Mutating a nanobody against a bacterial YlxP-like protein

Target, the YlxP-like protein: MLLGILKVELFFPENGSLKEKRYYLRSIKDKIKANFNVSVAEIDHHDLWQRSQMAIVCVGAERSIVEETLAKVRNFFDRNYPEFIIGMSLDYLKV

Starting nanobody, numbered sequentially along the chain: QVQLVETGGGLVQTGGSLRLSCKASGRTSSIPAMGWFRQAPGKERDFVAKILWFGRYTTYADSVKGRFTISRDNASNMVYLLMNNLKPEDTAVYYCAAQKNSFPGLLEPSDFDYWGQGTQVTVSS

Modelled complex:
Amino acid sequence: MLLGILKVELFFPENGSLKEKRYYLRSIKDKIKANFNVSVAEIDHHDLWQRSQMAIVCVGAERSIVEETLAKVRNFFDRNYPEFIIGMSLDYLKV
Amino acid sequence: QVQLVETGGGLVQTGGSLRLSCKASGRTSSIPAMGWFRQAPGKERDFVAKILWFGRYTTYADSVKGRFTISRDNASNMVYLLMNNLKPEDTAVYYCAAQKNSFPGLLEPSDFDYWGQGTQVTVSS
């Protein structure tokens, strides 16, 4: 069994409040959950108006399926939010 | 493993231009960022520029902003450094580097996981 962990650091230069950030992040999370079999959560910068770190986690029996799923999520961010991406990391753990 | 190979170094006159290339190969799918460092004789290895493979985010050292441009070609696994308006102080060995954790502020040599062999750039007066 393989666990894949994608972390994405986002910066929103036009946000003026935590409420505005939370609304935007809810939209991103809902789209990810609707299109991919993954878990998603904000894992850092909860108190910052303009910054968020999101984790996207996929588990599966086959490495190729886990890798493909997270590659699709990464491409989703690149296609829909390219101007907001300021960092990434991608890790795999055999469990 | 990831292998990085730099090309494009050489001798150039002050005010001239040079483009460095870095070919990445091997297990590159988990590498979100690439960058360039340089080391002048008797000095430590200094950050030059970093680019993500996804998105549009780039980072430059202050000493090269406006003169150097980092770019990429995802299809060929290539990263480039276009160096314009070169000065004698740009003379150094230039290293391509790759980073597994590309979060902002990780710009020290110890924050990069894979390194090329280096290519010499010499800027003459």

Every structure and binding outcome here is a computed prediction, with no measured affinity behind it.

1. P104I/L106Y changes two CDR3 residues: P104 rests against target I86, and L106 makes no lasting contact. The variant ranks lower than the starting design, which remains the incumbent. I104 keeps I86, reaches target E9 and R51, and hydrogen-bonds to E9 through its backbone, while binder F103 loses target G87. Y106 finds no partner. The loop seems to shift, but the cost cannot be assigned to either mutation.

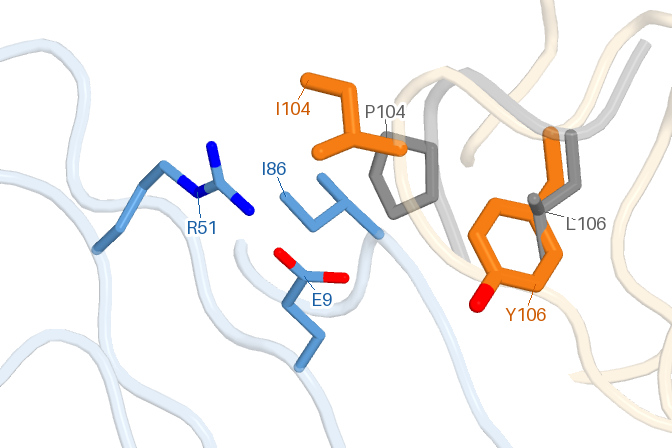
P104I/L106Y with target E9, R51 and I86; in close-ups, old side chains are gray, new ones orange and target residues blue. Only one of the repeated predictions is pictured each time, with dashes for its possible hydrogen bonds; the discussion ignores those that don't recur across predictions.

2. In R56W/F103D, the CDR2 arginine being replaced shares a backbone hydrogen bond with target P82, and the CDR3 phenylalanine covers target K7, E9, G87 and M88. Binding is predicted to weaken sharply. The model cannot place the variant reliably. Exchanging a broad ring for a carboxylate beside E9 plausibly costs packing and adds repulsion, though the bulky tryptophan may contribute.

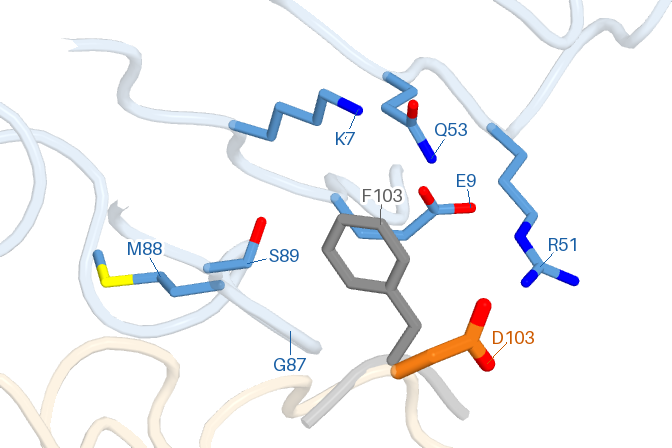
F103D, overlaid on the earlier design's pose, with target K7, E9, G87 and M88.

3. S30R/Y57R introduces two arginines, one at CDR1 S30, which grazes target L90, and one at CDR2 Y57, which leans on target I86. By the model, this variant is far less likely to bind. No dependable pose emerges. Both sites face hydrophobic side chains, probably poor company for a charged group.

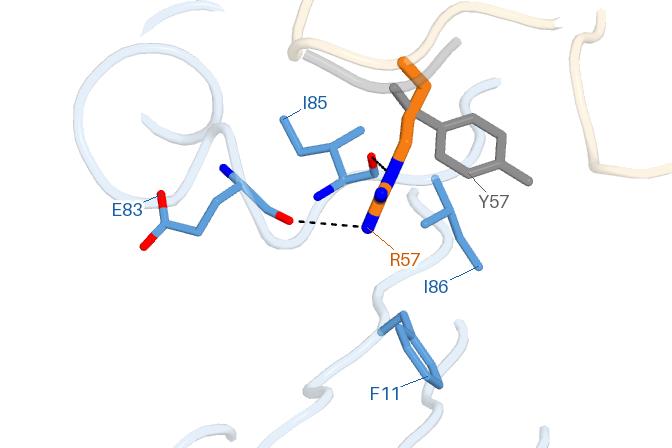
Y57R with target F11, E83, I85 and I86.

4. Y57F/P104F puts phenylalanine at two positions that touch target I86. It ranks lower than the incumbent. F57 holds that contact, but F104 leaves I86 for target R51 and a backbone hydrogen bond to E9. Binder R56 gains a salt bridge with target E83. The new polar contacts may not repay the reduced cover on I86 or the missing tyrosine hydroxyl.

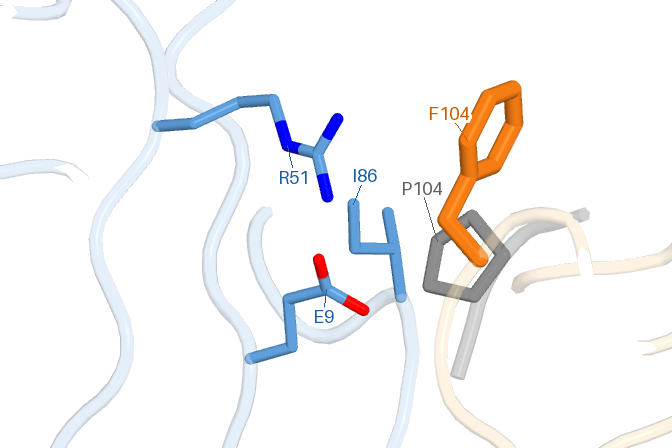
P104F with target E9, R51 and I86.

5. P32R/N101Q lengthens CDR1 P32, which sits against target M88, and CDR3 N101, which brushes M88 and S89. The result is expected to be a much weaker binder. Its position on the target is uncertain. An arginine at 32 might crowd M88 and repel nearby target R74, but the glutamine's share is unknown.

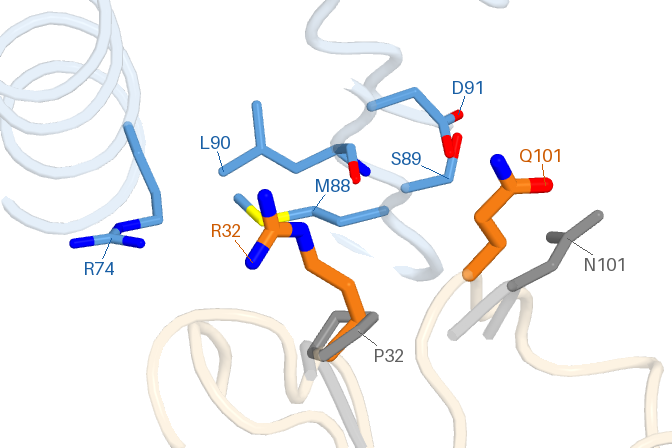
P32R/N101Q, overlaid on the earlier design's pose, with target R74, M88 and S89.

6. R56F/Y57L alters neighbors in CDR2 that contact target P82 and I86, respectively. The pair is predicted to weaken binding. F56 retains the backbone bond to P82 and also touches target E83, while L57 still meets I86. The contacts offer no clear explanation, although phenylalanine is a less natural neighbor for a glutamate than arginine is.

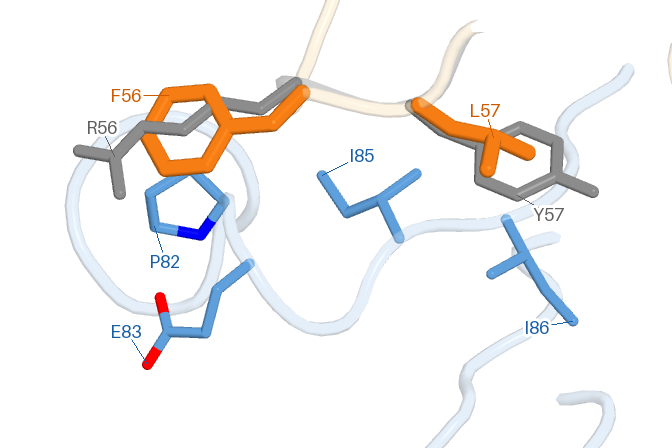
R56F/Y57L with target P82, E83, I85 and I86.

7. S29A/P32D falls within CDR1, where the S29 backbone hydrogen-bonds to target R74 and P32 contacts target M88. This variant ranks far lower. The model settles on no trustworthy arrangement. Alanine could in principle keep a backbone bond, so suspicion falls more on placing an aspartate's charge against the nonpolar methionine.

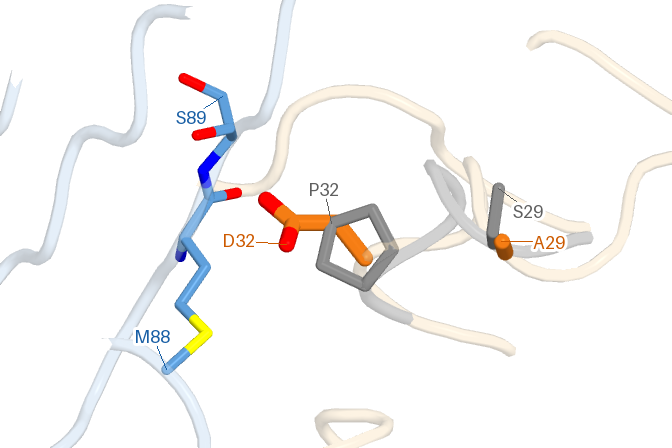
S29A/P32D, overlaid on the earlier design's pose, with target M88 and S89.

8. L52M/P104D replaces CDR2 L52, which nestles against target I85 and I86, along with the proline on I86. The model rates it less likely to bind. M52 trades I85 for target G87, and D104 leaves I86 to form a salt bridge with target R51. The ion pair apparently does not compensate for the hydrophobic contacts given up.

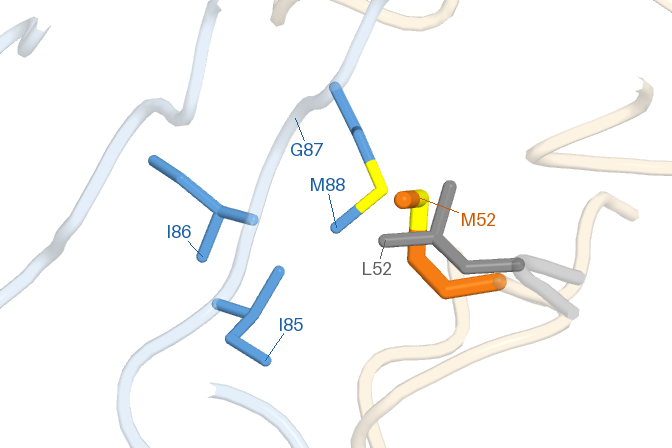
L52M with target I85, I86, G87 and M88.

9. S30T/L107I makes two conservative mutations, at the serine grazing target L90 and at a CDR3 leucine with no stable target contact. It ranks higher and becomes the incumbent. T30 now lies against target Y92, while I107 stays out of the interface. Threonine's extra methyl group suits an aromatic neighbor and may explain the gain, though I107 could act on loop shape.

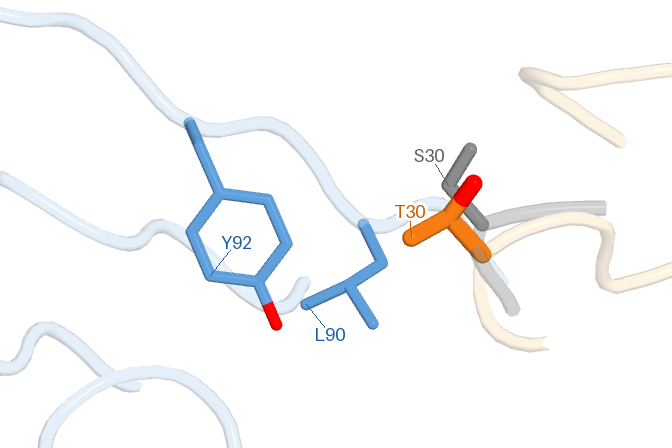
S30T with target L90 and Y92.

10. R56T/P104I comes next. In the incumbent, R56 has its backbone bond to target P82 and a salt bridge to E83, and P104 touches target I86. The variant is expected to be a far weaker binder and is dropped. No convincing complex is found. Threonine cannot make the salt bridge, and its branched side chain may disturb the CDR2 backbone, but the two mutations are not separated.

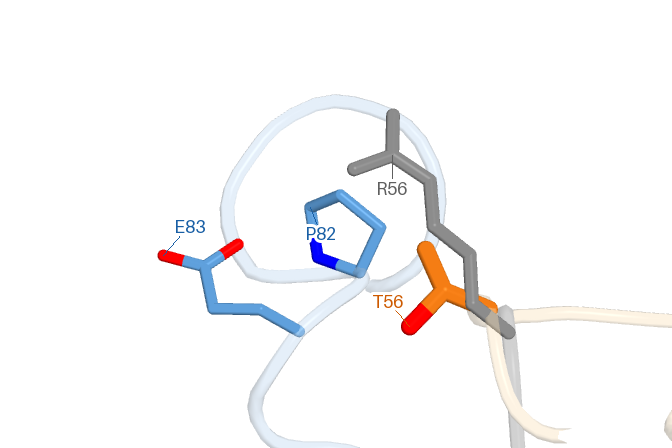
R56T with target P82 and E83.

11. P32N/P104I removes the prolines that contact target M88 and I86. Binding is predicted to strengthen, and both mutations are carried forward. N32 keeps M88 and hydrogen-bonds to target R74, as does the backbone of binder I31. I104 stays against I86 and pairs with its backbone. Binder Y57 gains target I85 and a hydrogen bond to the E83 backbone, while F103 gives up target K7, G87 and M88. Unlike proline, both new residues have a backbone NH, and asparagine offers R74 an uncharged acceptor. Since P104I also appears in variants 1 and 10, its value seems to depend on the accompanying mutation.

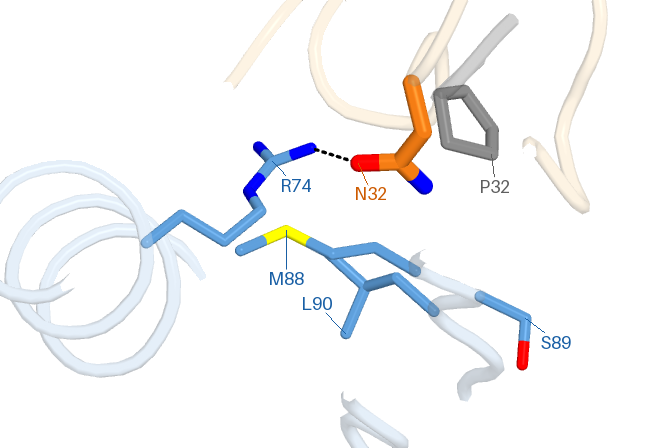
P32N with target R74, M88, S89 and L90.

12. R56T/K100R changes the arginine bonded to target P82 and a CDR3 lysine that skims target M88, S89 and L90. The incumbent stays, as this variant ranks lower. R100 forms a salt bridge with target D91, but T56 touches P82 without the backbone bond, and binder framework residue R72 loses its salt bridge to target D78. Binder F103 moves from target I86 to Q53, G87 and M88. As in variant 10, threonine may unsettle CDR2.

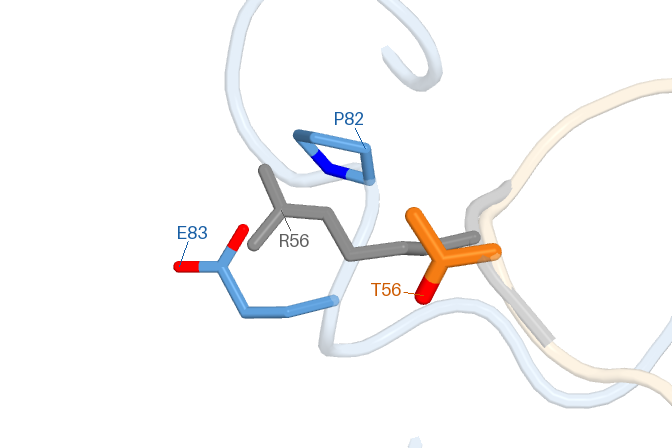
R56T with target P82 and E83.

13. S29R/K100Y enlarges the serine whose backbone bonds to target R74 and the lysine lightly touching target M88 to L90. A weaker binder is predicted. R29 keeps the R74 bond and adds a salt bridge to target E67, while Y100 makes only the same faint contacts as lysine. These contacts leave the decline unexplained.

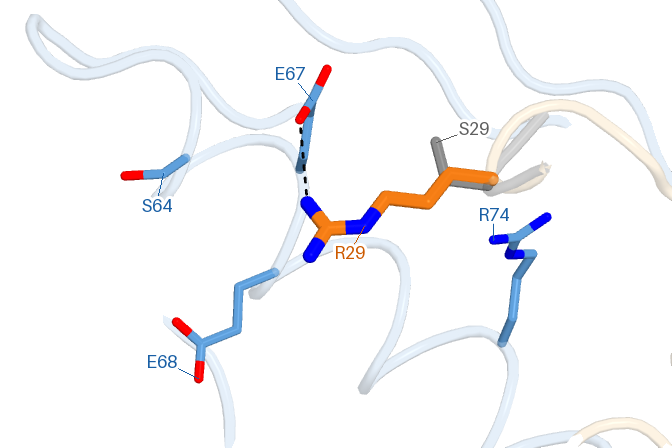
S29R with target S64, E67, E68 and R74.

14. W53L/P109A involves a CDR2 tryptophan and a CDR3 proline, neither in steady contact with the target. The variant is more likely to bind, by the model, and takes over as incumbent. L53 only just reaches target D78, and A109 touches nothing on the target. With so little new contact, the benefit may be indirect, perhaps from loops that settle more easily.

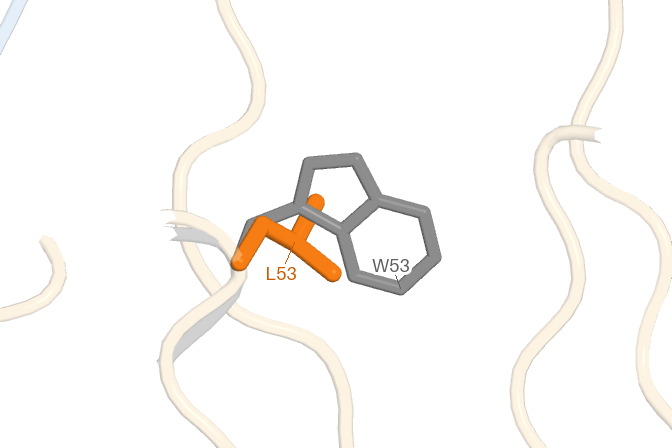
W53L, with no target residue close enough to draw.

15. G55N/S102T modifies two hydrogen-bonding sites: the CDR2 G55 backbone bonds to target D78, and CDR3 S102 bonds to the target M88 backbone through both its main chain and its side chain. The ranking drops steeply. No reliable pose is obtained. Both sites probably have little spare room, so a side chain at 55 or an extra methyl at 102 could disrupt the geometry.

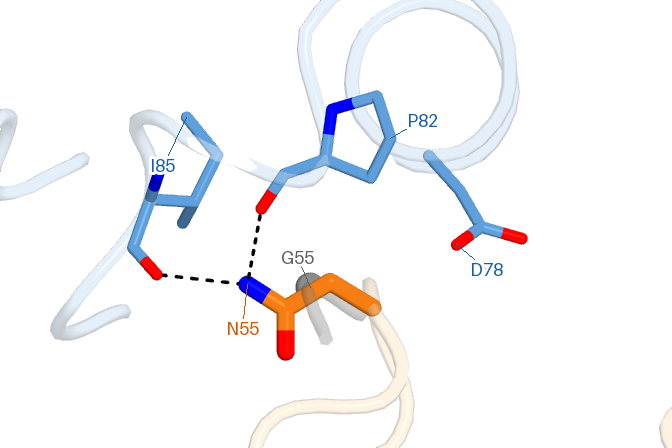
G55N with target D78, P82 and I85.

16. S29R/R56H changes residues whose backbones bond to target R74 and P82. It ranks about level with the incumbent, which is retained. Both bonds survive, R29 makes no salt bridge this time, and binder T30 loses target Y92. Main-chain contacts can evidently tolerate some side-chain changes. The comparison with variant 13 hints that K100Y carried the cost there, although the backgrounds differ.

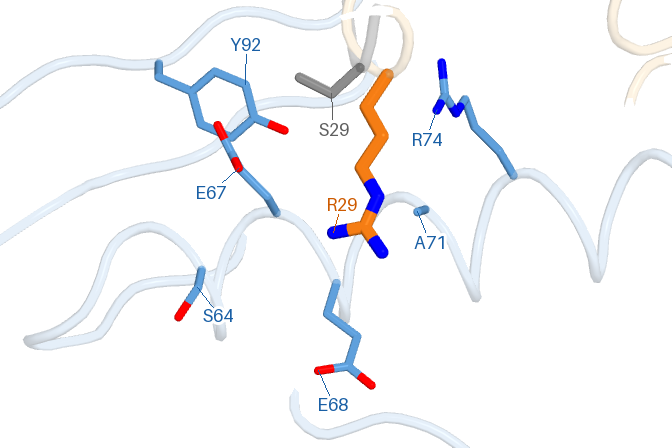
S29R with target E67, A71, R74 and Y92.

17. N32Q/N101S lengthens the asparagine contacting target R74 and M88 and shortens the one now resting on target S89. The model expects weaker binding. Q32 preserves both contacts, but binder I31 loses its backbone bond to R74, and S101 only brushes M88 and S89. The extra methylene may displace CDR1, while serine probably fills its site less well.

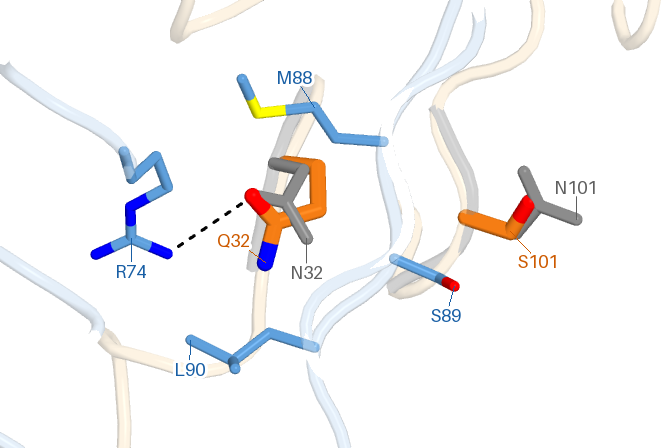
N32Q/N101S with target R74, M88, S89 and L90.

18. F54M/Y57W swaps two CDR2 aromatics: F54 lies among target R74, D78 and M88, and Y57 covers target I85 and I86. This combination ranks lower. M54 keeps all three neighbors. W57 stays on I86 but exchanges packing against I85 for a hydrogen bond to its backbone, and binder T30 loses target Y92. The original rings may simply fit these surfaces more closely.

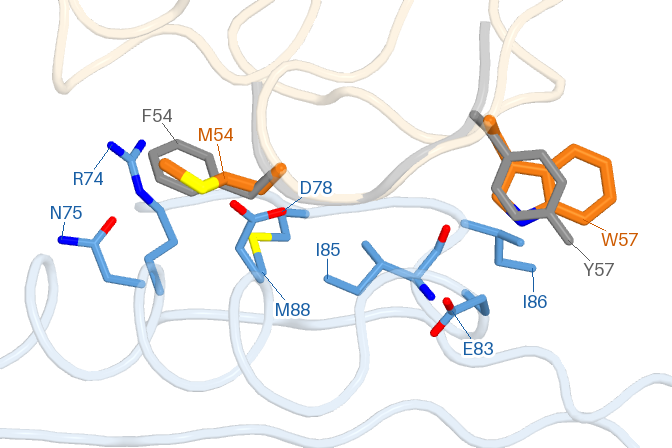
F54M/Y57W with target R74, D78, I85, I86 and M88.

19. F54N/F103L replaces the phenylalanine beside target R74, D78 and M88 and the one now touching target E9 and I86. Binding is predicted to be much weaker, so the incumbent stands. The model cannot dock the variant with confidence. Both replacements are smaller, and asparagine is polar, so lost nonpolar packing is the likely cause.

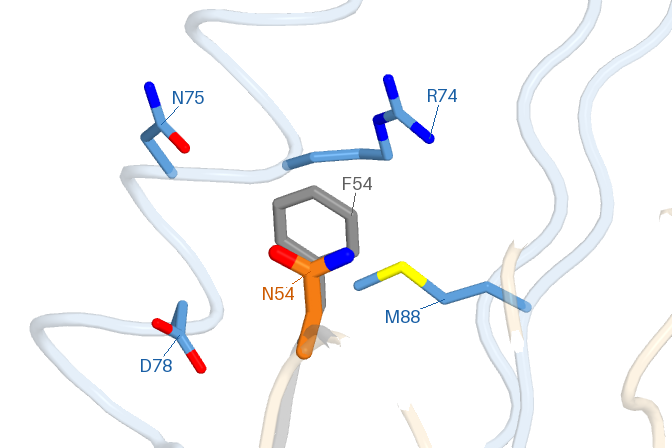
F54N with target R74, N75, D78 and M88.

The best design overall is variant 14, carrying S30T/P32N/W53L/P104I/L107I/P109A. It ranks far higher than the start, and its predicted interface is confident.

Final nanobody: QVQLVETGGGLVQTGGSLRLSCKASGRTSTINAMGWFRQAPGKERDFVAKILLFGRYTTYADSVKGRFTISRDNASNMVYLLMNNLKPEDTAVYYCAAQKNSFIGLIEASDFDYWGQGTQVTVSS

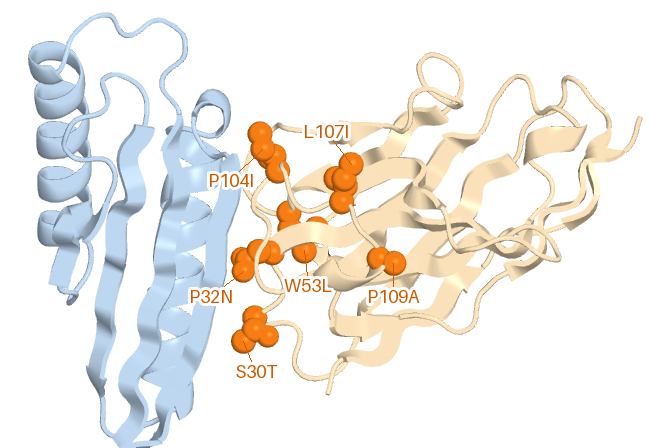
The whole final complex, with the target pale blue, the binder pale orange and side chains that differ from the start as orange spheres.

The predictions favor a binder that pairs with the target's strand at I86 and M88 while covering its hydrophobic side chains. In CDR3, small S102 and nonpolar I104 supply the backbone bonds, aromatic F103 lies over target E9 and I86, and N101 meets target S89. In CDR2, L52 and Y57 cover target I85 and I86, and the F54 ring sits between target M88 and the helix bearing R74 and D78.

On that helix, the model favors hydrogen-bond acceptors for target R74, provided by the binder's S29 and I31 backbones and the short, neutral N32. Target D78 takes a backbone bond from binder G55 and a salt bridge from R72. Binder position 56 does best when it keeps its backbone bond to target P82, with arginine or possibly histidine, and T30 offers a small contact to target Y92.

The changes to avoid, by these predictions, are charges at binder positions 30, 32, 57, 103 and 104, added bulk at 55 and 102, threonine at 56, and loss of the rings at 54 and 103. New salt bridges to target R51, D91 or E67 do not accompany any improvement. Because the mutations come in pairs, each of these single-position preferences remains an inference.